# A helical minibinder against a GntR family regulator

The starting design is a 63-residue minibinder that rests its second and third helices, and the loop between them, against a GntR family transcriptional regulator from a Planctomycetota bacterium.

Target sequence: MLLRVDPRSGEPLFEQLVFQVKRAVAEGTLSSGDKLPSVRELARQLSINPNTVVRAIETLERDGVIVRRQGAGCFVSDRPSELAAKERRTRLERLVTKAVTEAFHLGFGPLEIREAMEQRLDALDVKQRKTR

Starting binder: MTFEELKAKAERLMKRFKESGNRKQLELVIRIFRFARDDPDDIELGLEQLEQIEEEADEEESQ

In silico complex, binder last:
Amino acid sequence: MLLRVDPRSGEPLFEQLVFQVKRAVAEGTLSSGDKLPSVRELARQLSINPNTVVRAIETLERDGVIVRRQGAGCFVSDRPSELAAKERRTRLERLVTKAVTEAFHLGFGPLEIREAMEQRLDALDVKQRKTR
Amino acid sequence: MTFEELKAKAERLMKRFKESGNRKQLELVIRIFRFARDDPDDIELGLEQLEQIEEEADEEESQ
């Protein structure tokens, strides 16, 4: 499992860690039931404060990405989200709106945005097949 | 060093901070107990952090 953080990126370290775990799950390099390293081990590997790791784990649990098993550790969830279908749809619409708005600001039109989105979906689907 | 040692210290500190109304320290103790309870590899780290919290609280009460 390759997790990296960049203290110079301007983003909070715990948010970087959350994103990297979510990306690994989406790409299939972390599978349902996989165990995350302990707080001690993650803090050691990444050279970051244990409290930063704890914040990331709390966020991942809240987002439904992992589950805690007392005495055994944290594991990738079988169910990526427990949010109601309406709330999941609202979050998707917000994510897409933000991406489209920024793309328009950069001067891209609908055709270019659709093509870029298809390329990202295709890349993600290929990675998941390869890691299964 | 054992889960029972961690549990005993965490429960003692939770009671202490609950009675004194120190919500910030209470939440921190609960957070530490949770991650250390979840993974045995974290028990020593959790104990170390609880000891630090206890020492800081003791110093504040003596001022």

Binder helix 2 runs past target Val54 and Glu58, then makes backbone hydrogen bonds with the target's Gly71 to Gly73 turn. Helix 3 begins against target Ser38, Val39 and Arg40 and continues toward Pro50. All structures and binding effects here come from computation, not measurement. Each variant is compared with the parent sequence, meaning the best design so far.

## Helix 2 and the adjoining loop

The first edit, R31A, removes an arginine that lies against target Val54 and forms a salt bridge with Glu58. It is computed to be strongly unfavorable, and no reliable complex emerges. In this background, the long, charged side chain probably helps hold helix 2 in place.

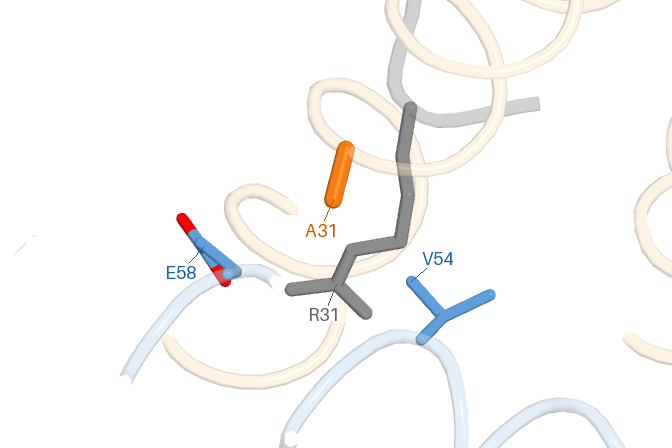
R31A beside target Val54 and Glu58, with the old side chain gray, the new one orange and target residues blue. The close-ups each come from a single predicted structure, whose polar contacts are dashed; a bond that most other predictions lack is treated as absent in the text.

Binder Asp38 pairs with target Arg68 while its backbone bonds to Gly71, Ala72 and Gly73. The edit D38Q is computed to be unfavorable. Glutamine keeps the backbone bonds and still touches Arg68, so the likely cost is losing the salt bridge with nothing gained in return.

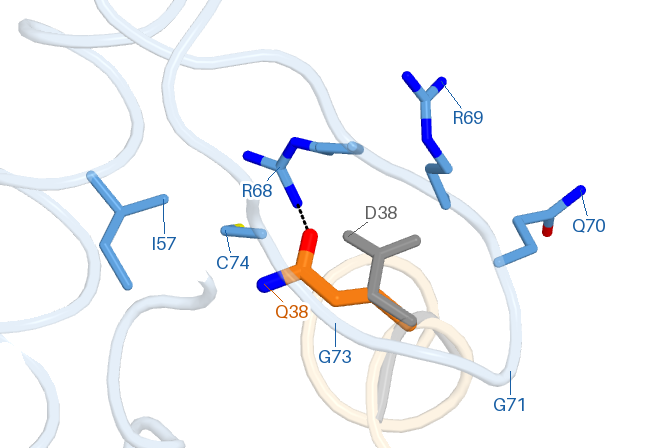
D38Q with target Arg68, Gln70, Gly71 and Gly73.

F35Y+R37F+D39L changes a phenylalanine touching target Val39 and Val54, an arginine touching Gln70 and Gly71, and a loop aspartate paired with Lys35. Together the edits are computed to be strongly unfavorable. The binder has no dependable placement; a buried hydroxyl or a lost charge could be responsible, but the edits cannot be separated.

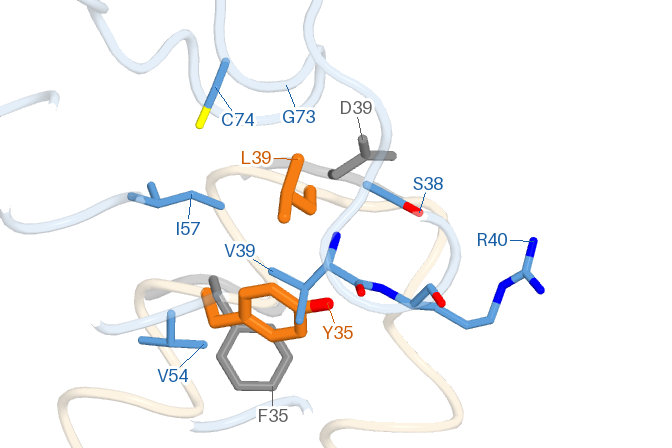
D39L and F35Y laid onto the parent's pose, near target Ser38, Val39, Val54 and Gly73.

## Helix 3 and its surroundings

Binder Leu45 sits against target Arg40 and Pro50. Replacing it through L45M is computed to be unfavorable. Methionine retains both neighbors and also reaches Val39, so the contacts do not explain the loss, though ordering a more flexible chain may carry a cost.

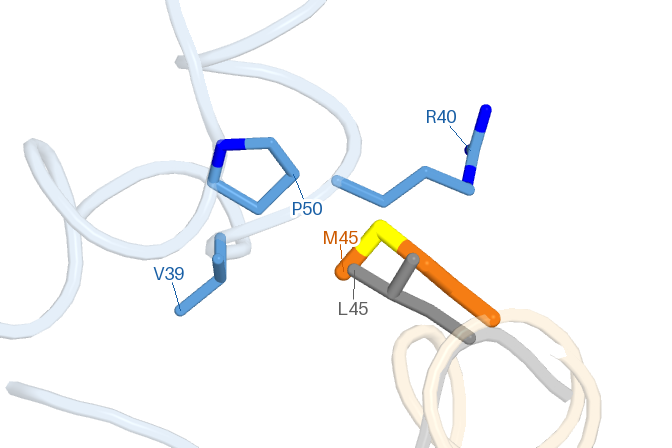
L45M among target Val39, Arg40 and Pro50.

R37K+P40S+L45H alters that leucine along with the arginine beside target Gln70 and the proline resting on target Gly71. The computed effect is strongly unfavorable, with no credible bound arrangement. Serine might loosen the start of helix 3, although either other edit could account for the result.

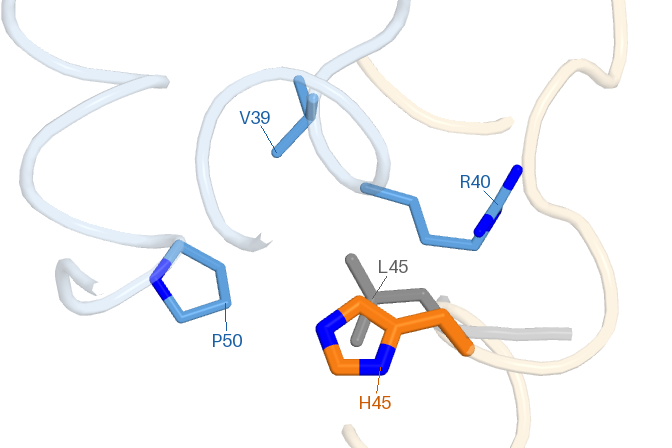
L45H overlaid on the parent's pose, with target Val39, Arg40 and Pro50.

On its own, L45K puts a charge where leucine meets target Arg40 and Pro50. This is computed to be strongly unfavorable, and the binder cannot be placed with confidence. Lysine plausibly suits neither the nonpolar surface nor the nearby arginine.

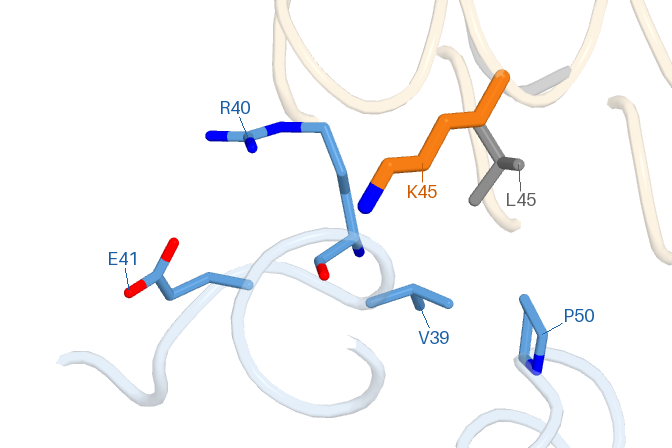
L45K laid onto the parent's pose, near target Val39, Arg40, Glu41 and Pro50.

Over on helix 1, A8E replaces an alanine with no lasting target contact. The edit is computed to be essentially neutral. Glutamate also stays clear of the target, which probably explains the indifference, and the parent sequence keeps alanine.

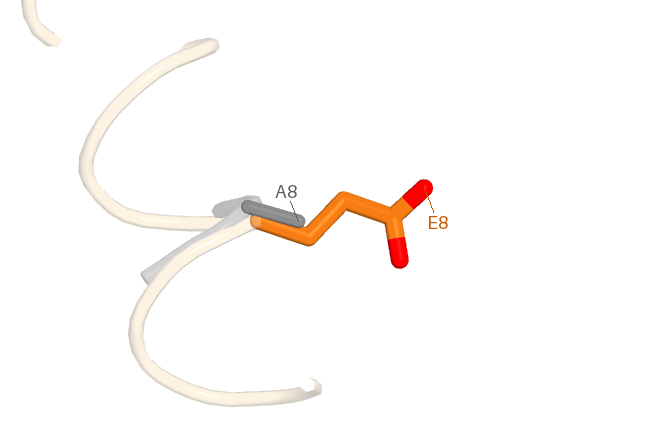
A8E, with no target residue close enough to draw.

Binder Gln49 only grazes target Pro50 and Asn51. Shortening it with Q49N is computed to be unfavorable. Asparagine makes no steady contact, suggesting that reach matters at this edge of the interface.

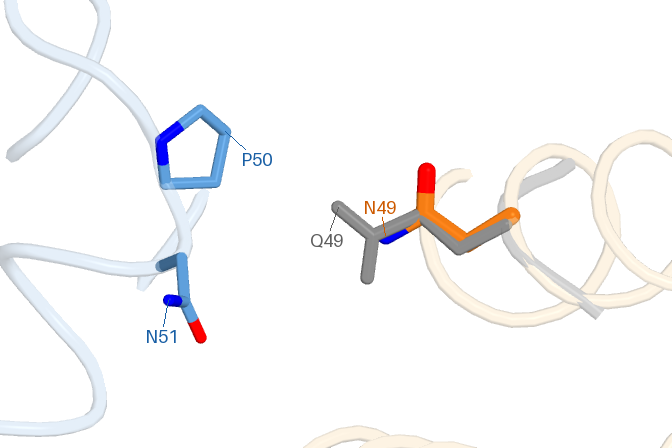
Q49N near target Pro50 and Asn51.

With L45F, an aromatic ring takes the leucine's place against target Arg40 and Pro50. The variant is computed to be unfavorable. Phenylalanine keeps both contacts, but binder Asp39 comes away from target Ser38; the ring may be too bulky to seat as leucine does.

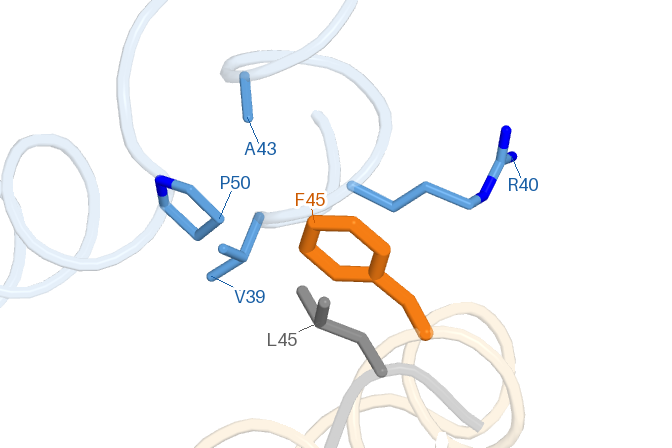
L45F with target Val39, Arg40, Ala43 and Pro50.

R31I+R37N+L45A shortens the side chains facing target Glu58, Gln70 and Pro50, respectively. It is computed to be strongly unfavorable and yields no trustworthy complex. Trimming several separate supports at once may leave too little to orient the binder.

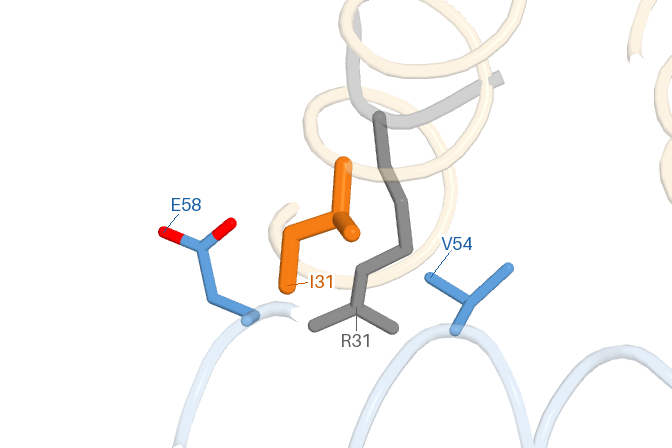
R31I beside target Val54 and Glu58.

In R34K+D42V+L45Y, the leucine changes alongside Arg34, which brushes target Arg68, and Asp42, which hydrogen-bonds to the backbone of target Val39 and Arg40. This combination is computed to be strongly unfavorable, leaving the binding mode unresolved. Aspartate is well suited to capping exposed amides at the start of a target helix, and valine cannot do that, but its share of the loss is unknown.

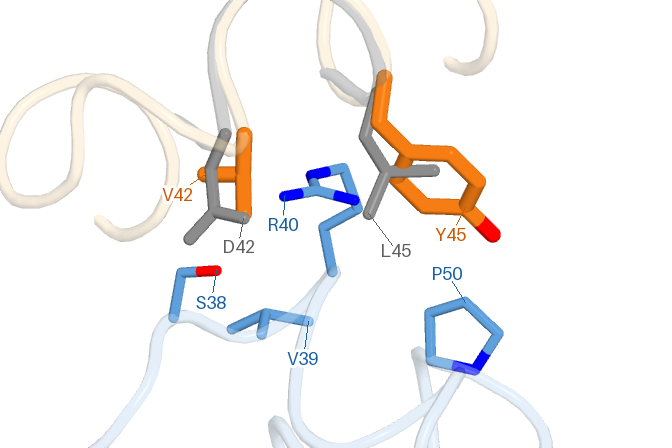
D42V and L45Y superposed on the parent's pose, with target Ser38, Val39, Arg40 and Pro50.

The neighboring binder Asp41 hydrogen-bonds to target Ser38 and pairs with Arg40. D41H is computed to be strongly unfavorable. No reliable pose remains, probably because a larger, mostly neutral ring cannot reproduce the short carboxylate's interactions.

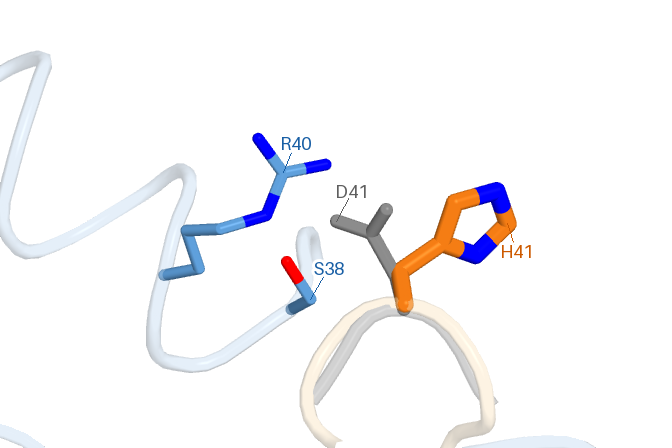
D41H next to target Ser38 and Arg40.

Q49M replaces the glutamine that skims target Pro50 and Asn51. The edit is computed to be favorable. Methionine settles against Pro50, even as binder Asp39 loses its contact with target Ser38, and a long nonpolar chain likely suits the proline ring better than an amide does. The Q49M variant becomes the parent sequence.

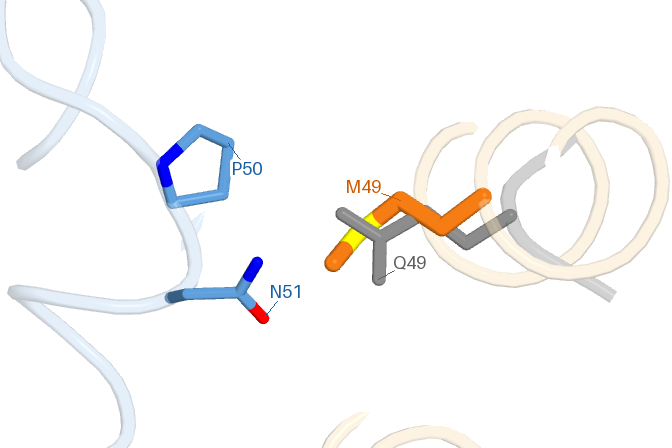
Q49M beside target Pro50 and Asn51.

## Across the two contact helices

F35M+R37Q+D38A edits the phenylalanine on target Val39 and Val54, the arginine on Gln70 and the aspartate paired with Arg68. Computed binding is about unchanged, and the edits are not carried forward. Met35 touches only Val39, and the salt bridge goes, but the backbone bonds survive. Binder Arg34 gains a backbone hydrogen bond with target Arg68, and Met49 reaches target Asn51, so gains may be offsetting losses.

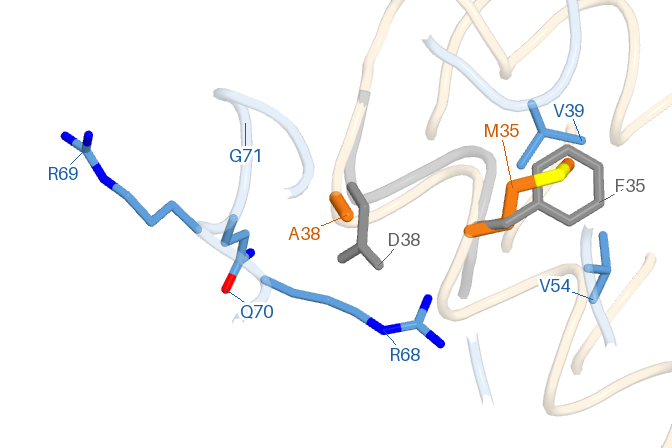
D38A and F35M with target Val39, Val54, Arg68 and Gly71.

In this parent, binder Leu45 touches target Val39, Arg40 and Pro50. Swapping in its isomer, L45I, is computed to be strongly unfavorable, with no convincing placement. Since size and hydrophobicity hardly change, the position of the branch appears to matter.

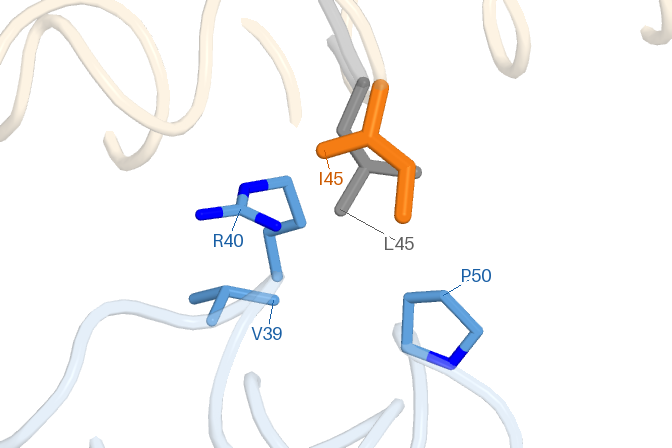
L45I among target Val39, Arg40 and Pro50.

R37K keeps the charge of an arginine that lies along target Gln70 and bonds through its backbone to Gly71. It is computed to be strongly unfavorable. The pose shifts: Lys37 has no stable contact, and binder Asp38 loses target Arg68 and its bond to Gly71. Binder Leu28 meets target Asn51, while binder Arg31 approaches the like-charged target Arg55. Charge alone seems insufficient at position 37; glutamine preserved the contacts in the earlier combination, so a flat polar end group may matter more.

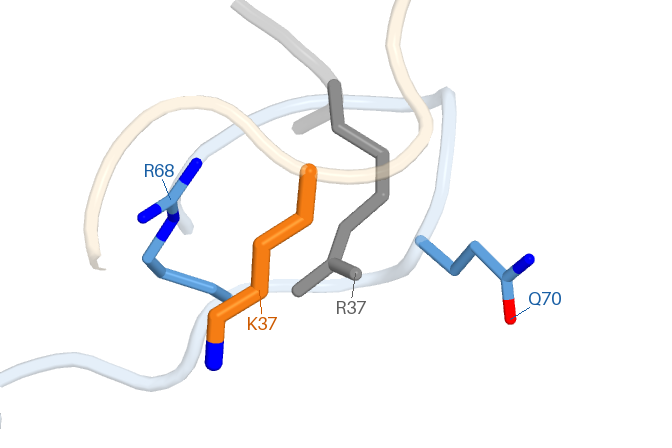
R37K near target Arg68 and Gln70.

D41E adds a methylene to the aspartate that engages target Ser38 and Arg40, close to target Glu41. The computed result is strongly unfavorable. Glutamate keeps the Arg40 salt bridge but loses Ser38. Binder Arg37 leaves target Gln70 and Gly71, Asp38 no longer rests against target Arg68, and Arg31 again nears target Arg55. The extra length apparently disturbs the seating of the whole binder.

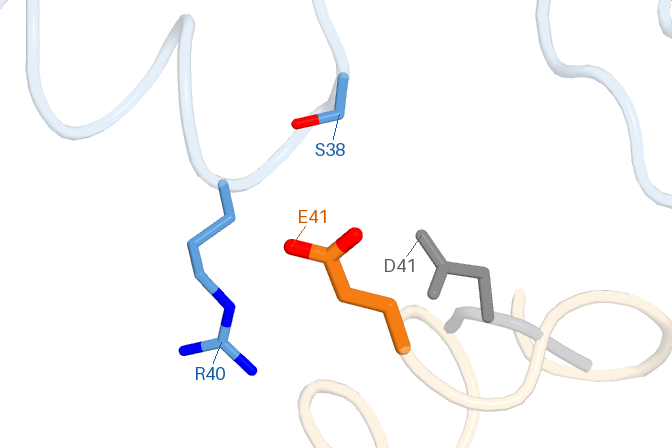
D41E with target Ser38 and Arg40, the old binder laid onto the new pose.

R31A+F35M+D38A removes the side chains paired with target Glu58 and Arg68, and replaces the ring over Val39 and Val54. The set is computed to be favorable and becomes the parent sequence. Ala31 touches Glu58, Met35 touches Val39, and Ala38 keeps its backbone bonds and its contact with Arg68. Binder Arg34 now forms the salt bridge with target Glu58, while binder Leu28 and Met49 both reach target Asn51.

R31A was strongly unfavorable alone in the starting design, so its effect seems to depend on its company, which here includes Met49. Smaller side chains may together let helix 2 reseat, with Arg34 taking over the charge pairing, but no single edit can claim the gain.

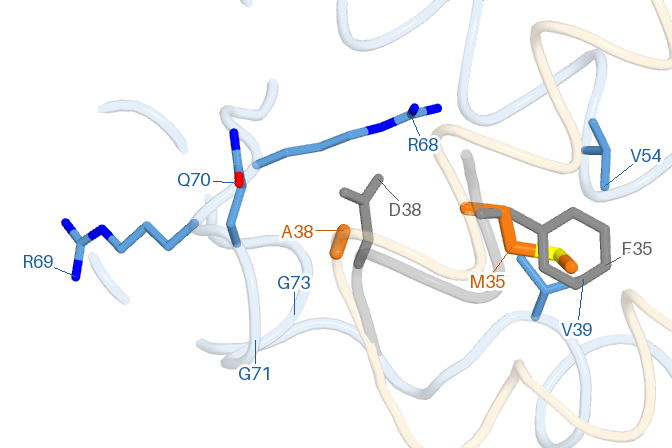
D38A and F35M near target Val39, Val54, Arg68, Gly71 and Gly73.

A31W+R34Y+D39Y puts aromatic rings in place of the alanine beside target Glu58, the arginine paired with Glu58 and the aspartate paired with Lys35. This is computed to be strongly unfavorable, and no well-defined complex results. Crowding and the removal of charged partners are both plausible causes.

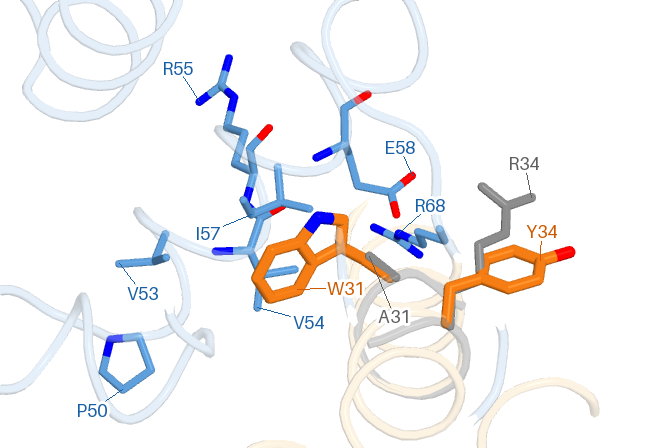
A31W and R34Y laid onto the parent's pose, near target Val54, Arg55, Glu58 and Arg68.

## The interface as a whole

The best design carries R31A+F35M+D38A+Q49M, and its binding is computed to be far more favorable than that of the starting design.

Final binder: MTFEELKAKAERLMKRFKESGNRKQLELVIAIFRMARADPDDIELGLEMLEQIEEEADEEESQ

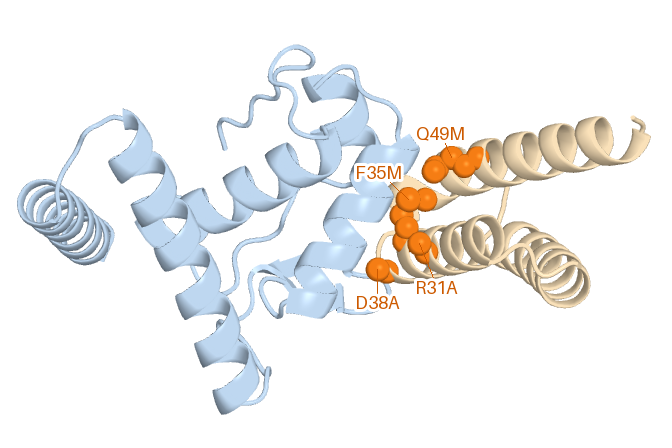
The final complex, with the target pale blue, the binder pale orange and side chains that differ from the start as orange spheres.

On helix 3, the predictions favor short acidic residues followed by well-fitted nonpolar ones. Binder Asp41 bonds to target Ser38, and Asp42 caps the backbone of Val39 and Arg40, although Asp42 is never edited alone. Leucine is preferred at position 45 over every replacement tried, and a long hydrophobic side chain at 49 covers target Pro50 and Asn51.

On helix 2, they favor Arg37 against target Gln70, with the backbone of positions 37 and 38 bonded to the target's glycine-rich turn. Small residues at 31 and 38 and methionine at 35 are favored as a set, with binder Arg34 answering target Glu58 and loop Asp39 answering target Lys35.

The models argue against added bulk, charge or altered branching at 45, a shorter side chain at 49, and loading 31, 34 and 39 with aromatics together. Conservative-looking edits deserve particular care, since R37K, D41E and L45I each carry a large predicted penalty.